Sequence of the target, a NUDIX domain-containing protein from Actinomycetota (possibly a single domain of it): MPTSSTCGAGCGNWDAESTEYPDPVPSPHFRAGVILVVARGDGAVMAFERSDVPGAWQLPQGGIDDGETVEEAAWRELREETGLGSDQVSLRSVSGHWTVYELPVEHRRPGRIGQAHRWCYFDVVDGTVAPQPDGVEFAAWAWTDIDELIQRVAPFRRPSYEEMLRGRR

Sequence of the starting binder, an 86-residue minibinder: MKKSIEELKKEFRNLDKLFKDFSEEEIKEYVKELDNKQLDLLAFYSKKIKDKELFRILANILIDVYVKRGIGKDRYIPAEIFAGLR

This is the structural model for those sequences.
């Protein structure tokens, strides 16, 4: 059930595994996830504008669930975030290493200081492929030049994007 | 692993020495033999590694093991091991 973010910071009983007290704040940690690079033949990537921070763009990403491989998480997140499946894209590669960044303090859940990601690279089957975002999390999408995307992501994401979009794939 | 926590703490205080002659694959096999408590102990001491390449190698191995074991609902990965990936 819900964490400390429910009806307001100062109210509410929380965790079903705890008795009647909120869970203690977890030790500092990073969340493991995947980032999805969906590329078009000219090298442009499918990027999304955040609804909550106008002008801030990013690639789709999400956490790895219990029991999932990185590849399984990538396909699940792709479908959830973009509506795309294996008839529209092919998985070209998965990074051999994790990238990490810390979240700004105001974006952190209790104990979660940052995120670690494997990068998953997909190619569209043809140039007409388009996502179906739900319009709530993201306000817009576009095929975006890599250098432009790197400049449009939040500063805390930028070193990872520079490494993984400009380096070997 | 069969070693006591006290023995591991002594070894883990100098991971550069412990892994000096290990290949990446040997480090991976070493880490796989640790139970969850020993894994957490190794993660804690990883921040003391001075060899940047070793730290990066170990950090990636540790994250893979934590993810595969599915520790905690939120995929808890101790913050100490990410210092070498910045």
């Amino acid at each position: 059930m819900p964490t400390s973010s429910t009806c307001g910071a100062g109210c509410g009983n929380w965790d079903a595994e705890s008795t009647e007290y909120p869970d203690p704040v977890p030790s500092p940690h990073f969340r493991a996830g995947v980032i999805l690079v969906v590329a078009r033949g000219d090298g442009a990537v499918m990027a999304f504008e955040r609804s909550d921070v106008p002008g801030a763009w990013q690639l789709p990403q999400g956490g790895i669930d219990d029991g999932e491989t990185v590849e399984e998480a990538a396909w699940r997140e792709l479908r959830e975030e973009t509506g795309l499946g294996s008839d529209q894209v092919s998985l070209r590669s998965v990074s051999g290493h994790w990238t990490v960044y810390e979240l700004p303090v105001e974006h952190r859940r209790p104990g979660r200081i940052g995120q670690a990601h494997r990068w998953c690279y997909f190619d569209v089957v043809d140039g007409t492929v388009a996502p179906q975002p739900d319009g709530v999390e993201f306000a817009a999408w576009a095929w975006t030049d890599i250098d432009e995307l790197i400049q449009r992501v939040a500063p805390f994401r930028r070193p990872s994007y520079e490494e993984m979009l400009r380096g070997r794939r | 692993m069969k070693k006591s926590i006290e023995e591991l703490k002594k070894e883990f205080r100098n991971l550069d020495k412990l892994f000096k002659d290990f290949s990446e694959e040997e480090i991976k096999e070493y880490v796989k033999e640790l139970d969850n408590k020993q894994l957490d102990l190794l993660a804690f001491y990883s921040k003391k590694i001075k060899d940047k390449e070793l730290f990066r190698i170990l950090a990636n191995i540790l994250i893979d093991v934590y993810v595969k074991r599915g520790i905690g609902k939120d995929r808890y990965i101790p913050a100490e091991i990410f210092a070498g990936l910045r």

The site had two main parts. Binder helix 5 lay against target H97, W98, R118 and I64. The binder's short strand and flanking loops followed target S27 to A32, also reaching target D66, V100, E102 and R112. All structures and outcomes here are computed predictions, untested by experiment. Each trial mutated the binder and was compared with the baseline, the best design up to that point.

## Trial 1: Y76L

Y76L likely disfavored complex formation, although the prediction was uncertain. In the binder's strand, Y76 had rested against target S27 and H29, whereas leucine reached only H29. An aromatic ring may cover this surface better. The baseline was kept.

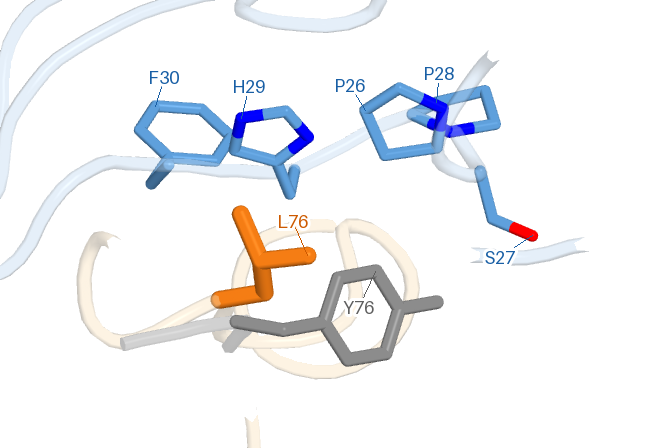
Y76L beside target S27 and H29, with the old side chain gray, the new one orange and target residues blue. Only one of the repeated predictions is pictured each time, with dashes for its possible hydrogen bonds; the discussion ignores those that don't recur across predictions.

## Trial 2: I77V

Versus the baseline, I77V was predicted to bind worse and was dropped. This strand position kept its backbone hydrogen bond to target F30, but the pose shifted and packing against target F30 and A32 disappeared. Valine, one carbon shorter, probably fell short of that nonpolar surface.

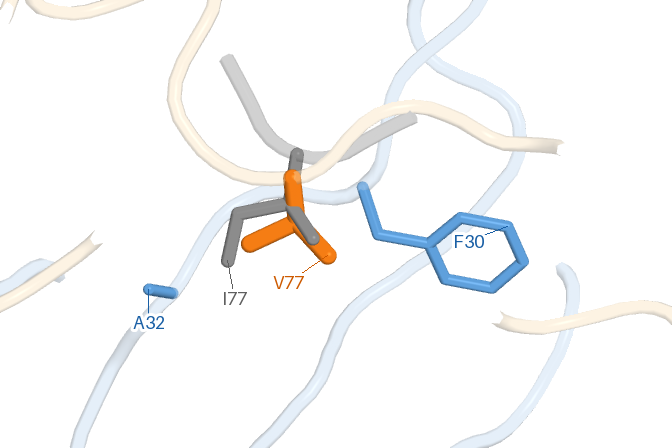
I77V with target F30 and A32.

## Trial 3: A79V

The A79V variant was expected to bind about as strongly as the baseline, which stayed in place. In a shifted pose, this loop residue still contacted target P28 and F30 but lost its backbone hydrogen bond to P28. The extra nonpolar bulk may have offset that loss.

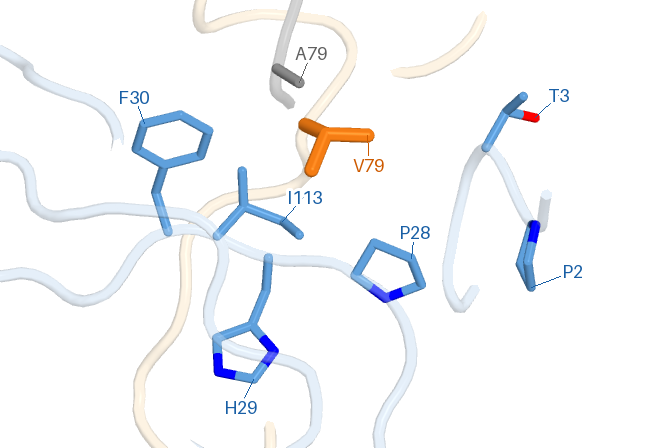
A79V near target P28 and F30.

## Trial 4: P78R+R86H

The predicted binding of P78R+R86H was judged worse than the baseline's, and neither mutation was kept. Strand residue P78 had only grazed target P28 and H29; arginine instead lay against target P22. At the binder's C-terminus, histidine replaced a salt bridge to target E102 with packing on target V100 and E102. As the pose moved, binder R75 gained a backbone hydrogen bond to target H29 but lost its hold on target I64 and D65. The two mutations' effects could not be separated.

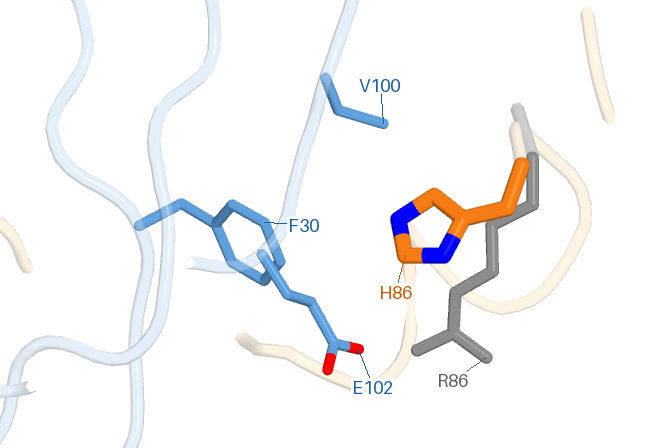
R86H near target V100 and E102, with the old binder overlaid on the new pose.

## Trial 5: K73N+A79L

The binder bearing K73N+A79L was modelled to stick less well than the baseline and was discarded. Binder loop residue 73 lost its faint contact with target D66. L79 added target I113 to its contacts with P28 and F30 but lacked the backbone bond to P28. The pose shifted, and binder R75 again released target I64 and D65. Either the lost positive charge or the bulkier leucine could have been responsible.

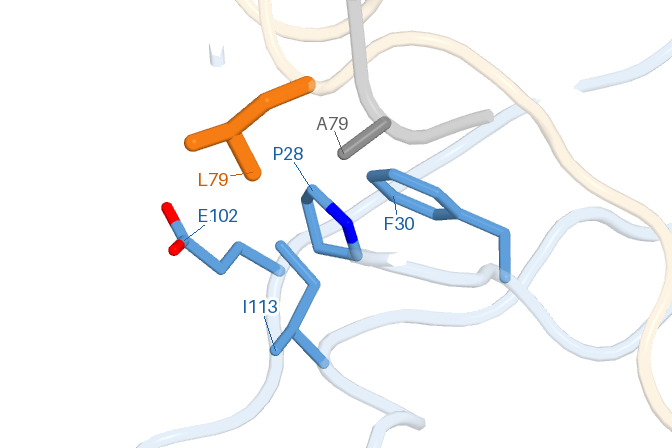
A79L among target P28, F30 and I113, with the old binder overlaid on the new pose.

## Trial 6: F82L+L85I

The computed affinity of F82L+L85I was about the same as the baseline's, so the pair was not adopted. Both positions lay in the binder's final loop. Despite a change of pose, L82 covered target F30 and V100 as phenylalanine had, suggesting that a ring was dispensable there. I85 settled against target V100, where leucine had only brushed V100 and W98.

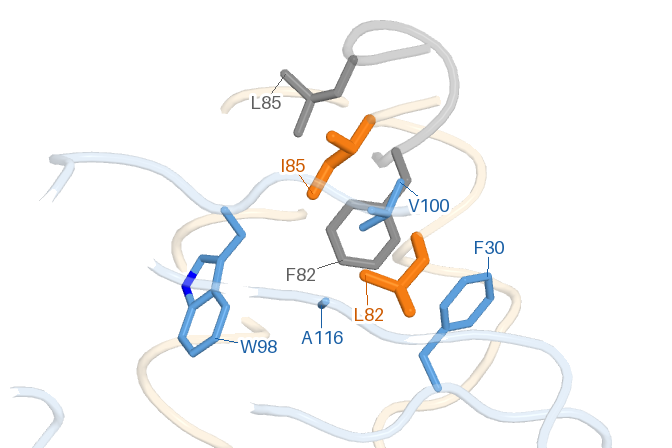
F82L+L85I with target F30, W98 and V100.

## Trial 7: R86L

R86L was predicted to leave complex formation essentially unaffected and was not kept. Leucine exchanged the salt bridge to target E102 for packing on target V100 and E102, and the altered pose also broke the bridge between binder R75 and target D66. Either these charge pairs contributed little or the new packing compensated.

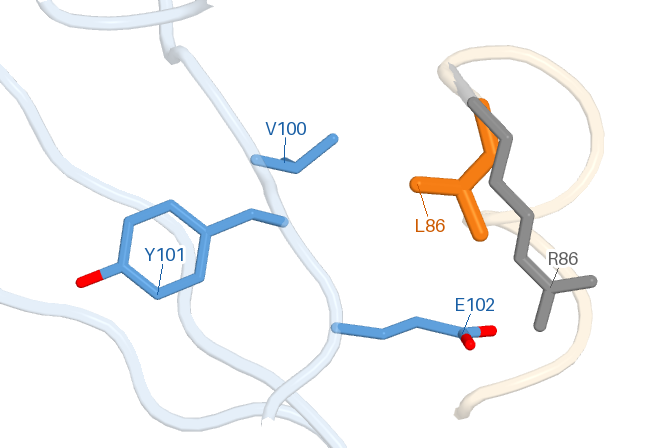
R86L beside target V100 and E102, with the old binder overlaid on the new pose.

## Trial 8: R75G+Y76W

Versus the baseline, R75G+Y76W was predicted to bind better, and it became the new baseline. Loop residue R75 had hydrogen-bonded to the backbone of target I64 and D65, lain against I64 and D66, and formed a salt bridge with D66. Glycine gave all this up for a backbone-to-backbone hydrogen bond with target A32. W76 kept the contact with target H29 but not S27. In the new pose, binder K73 packed against target D66, and binder D74 formed a backbone hydrogen bond with it. Glycine's flexibility may have allowed closer pairing with the target strand, but neither mutation was tested alone.

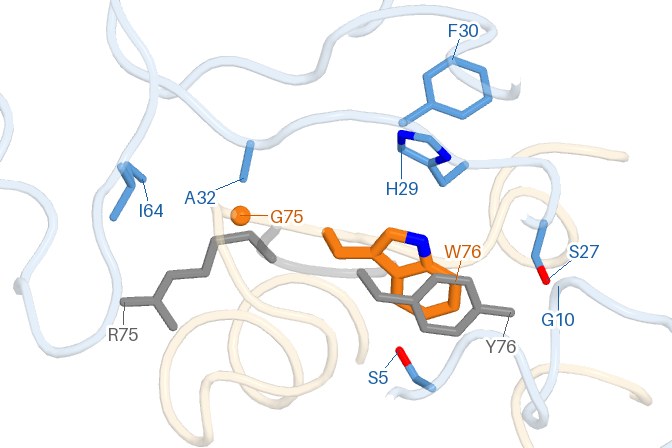
R75G+Y76W near target H29, A32 and I64, with the old binder overlaid on the new pose.

## Trial 9: V67I+K73Q

The V67I+K73Q variant was expected to bind far less strongly than the baseline and was rejected. No reliable pose emerged, so its contacts were unknown. Binder V67, in helix 5, had sat against target I64 and W98, and binder K73 against target D66. Crowding by isoleucine and the loss of a positive charge near the aspartate were both plausible causes.

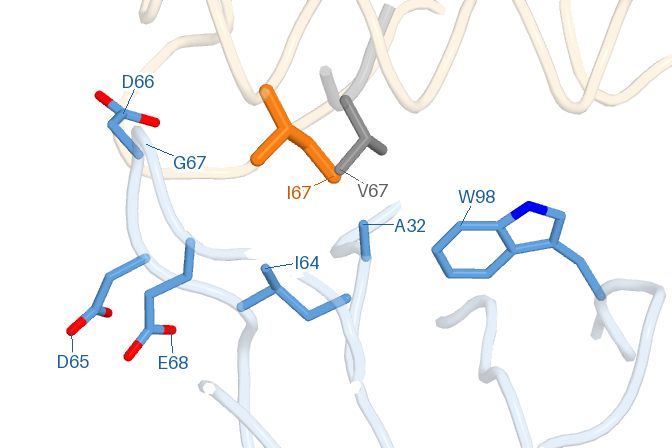
V67I near target I64 and W98.

## Trial 10: D64N+L85K

The predicted binding of D64N+L85K was judged far worse, and the baseline stood. The complex could not be modelled with confidence. Binder D64, in helix 5, had made a hydrogen bond to target W98 and a salt bridge to target R118, which neutral asparagine cannot reproduce. L85K placed a charge where leucine had lightly touched the nonpolar target V100. Either mutation could have accounted for the result.

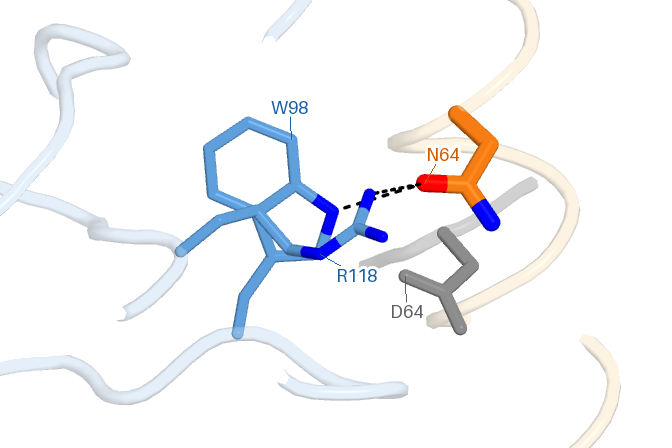
D64N with target W98 and R118.

## Trial 11: A79K

The binder bearing A79K was modelled to stick less well than the baseline and was set aside. Lysine lost alanine's backbone bond and packing with target P28 and only skimmed target F30. The shifted pose brought binder F82 against target E102 but away from A116, and broke the backbone bonds from binder D74 and G75 to target D66 and A32. A long, charged side chain apparently fitted this nonpolar spot poorly.

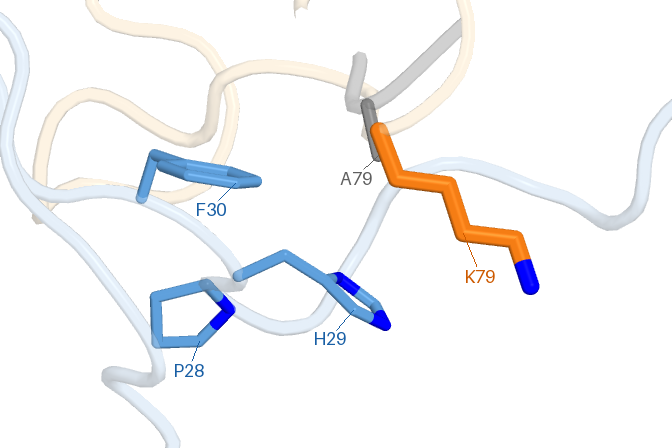
A79K beside target P28 and F30.

## Trial 12: I63F+Y66L

The computed affinity of I63F+Y66L was far lower than the baseline's, and the pair was dropped. No dependable placement on the target was found. In helix 5, binder I63 had rested on target W98, while binder Y66 had no consistent target contact. Phenylalanine may have crowded W98, or losing the tyrosine may have disturbed the binder's own fold.

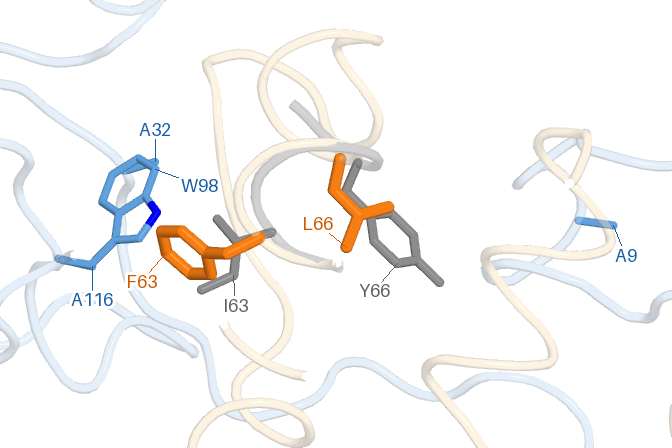
I63F+Y66L, shown with target A32, W98 and A116.

## Trial 13: L85F

L85F was predicted to favor complex formation and was carried into the baseline. Leucine had hardly reached target V100, whereas phenylalanine packed against it in an adjusted pose. Since I85 had also reached V100 in trial 6, with no net gain alongside F82L, the broader aromatic surface may have mattered more than contact alone.

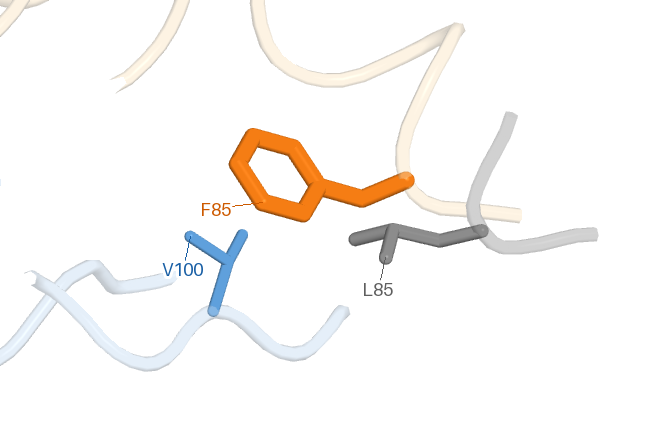
L85F with target V100.

## Trial 14: F82V+F85W

Versus the baseline, F82V+F85W was predicted to bind better, and both mutations were adopted. V82 retained target F30 and V100 but gave up Y101 and E102. W85 extended its position's reach from target V100 to W98 and T99 as well. The pose shifted, and binder K73 and I77 no longer packed on target D66 and A32, respectively. The smaller residue may have made room for the larger ring, although their contributions were not isolated.

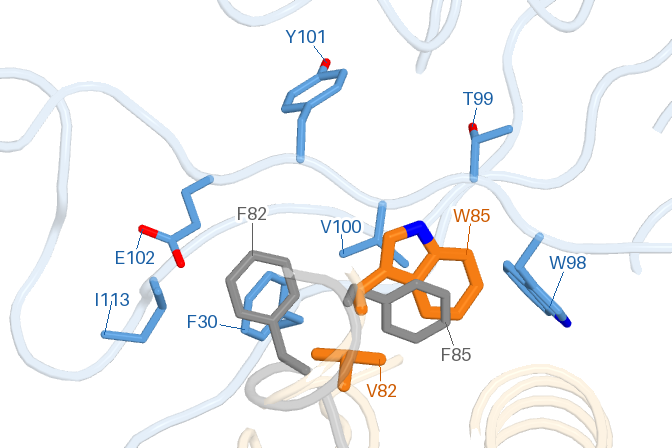
F82V+F85W among target F30, W98, T99 and V100.

## Trial 15: K73V

The K73V variant was expected to bind less strongly than the baseline and was not kept. The pose moved, but lysine and valine both made only marginal contact with target D66, so the contacts did not explain the result. All three variants lacking K73 fared worse, consistent with a useful positive charge near that aspartate, though only this one isolated the position.

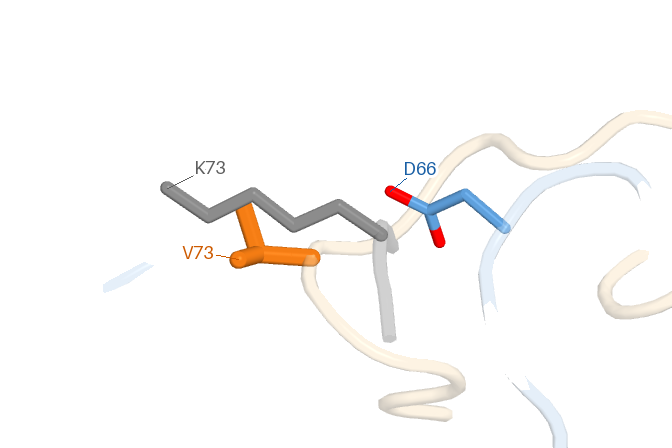
K73V near target D66, with the old binder overlaid on the new pose.

## Trial 16: N60Y

The predicted binding of N60Y was judged far worse, leaving the baseline unchanged. In helix 5, tyrosine still lay against target H97 and W98, but a hydrogen bond to H97 replaced asparagine's bond to the W98 backbone. Binder W85 also lost target W98 and T99 as the pose shifted. The compact amide probably anchored the helix in a way the bulky ring could not.

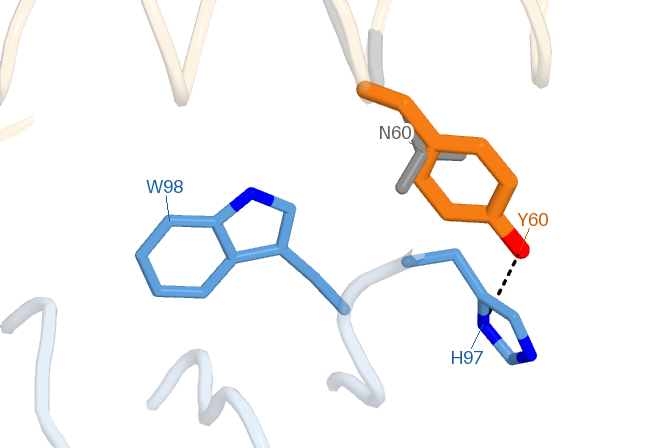
N60Y with target H97 and W98, with the old binder overlaid on the new pose.

## Final design and target preferences

The best design came from trial 14 and carried R75G+Y76W+F82V+L85W relative to the start. It was predicted to bind far better than the starting binder, with a confidently modelled interface.

Final sequence: MKKSIEELKKEFRNLDKLFKDFSEEEIKEYVKELDNKQLDLLAFYSKKIKDKELFRILANILIDVYVKRGIGKDGWIPAEIVAGWR

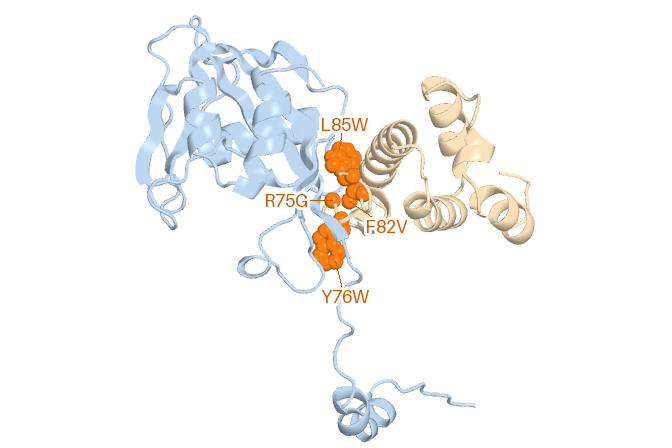
The final complex, with the target pale blue, the binder pale orange and side chains that differ from the start as orange spheres.

Around target W98, the predictions favored leaving helix 5 as it was: binder N60 bonded to the W98 backbone, D64 paired with target R118, and the aliphatic I63 and V67 packed against W98. Every variant that altered this helix fared far worse, although only N60Y was tested alone.

Along target P28 to A32, they favored backbone hydrogen bonds from binder G75, I77 and A79. The preferred side chains were glycine at 75 together with an aromatic at 76 against target H29, isoleucine at 77 against target F30, and a small nonpolar residue at 79. Over target V100, they favored a large aromatic at binder position 85, with a modest nonpolar residue sufficing at 82. The salt bridges of binder R75 and R86 appeared dispensable.

The predictions argued against a bulky ring at binder position 60, shortening I77, placing lysine at 79 and replacing K73. Paired mutations also cautioned, less conclusively, against neutralizing D64, enlarging I63 or V67, and putting a charge at 85.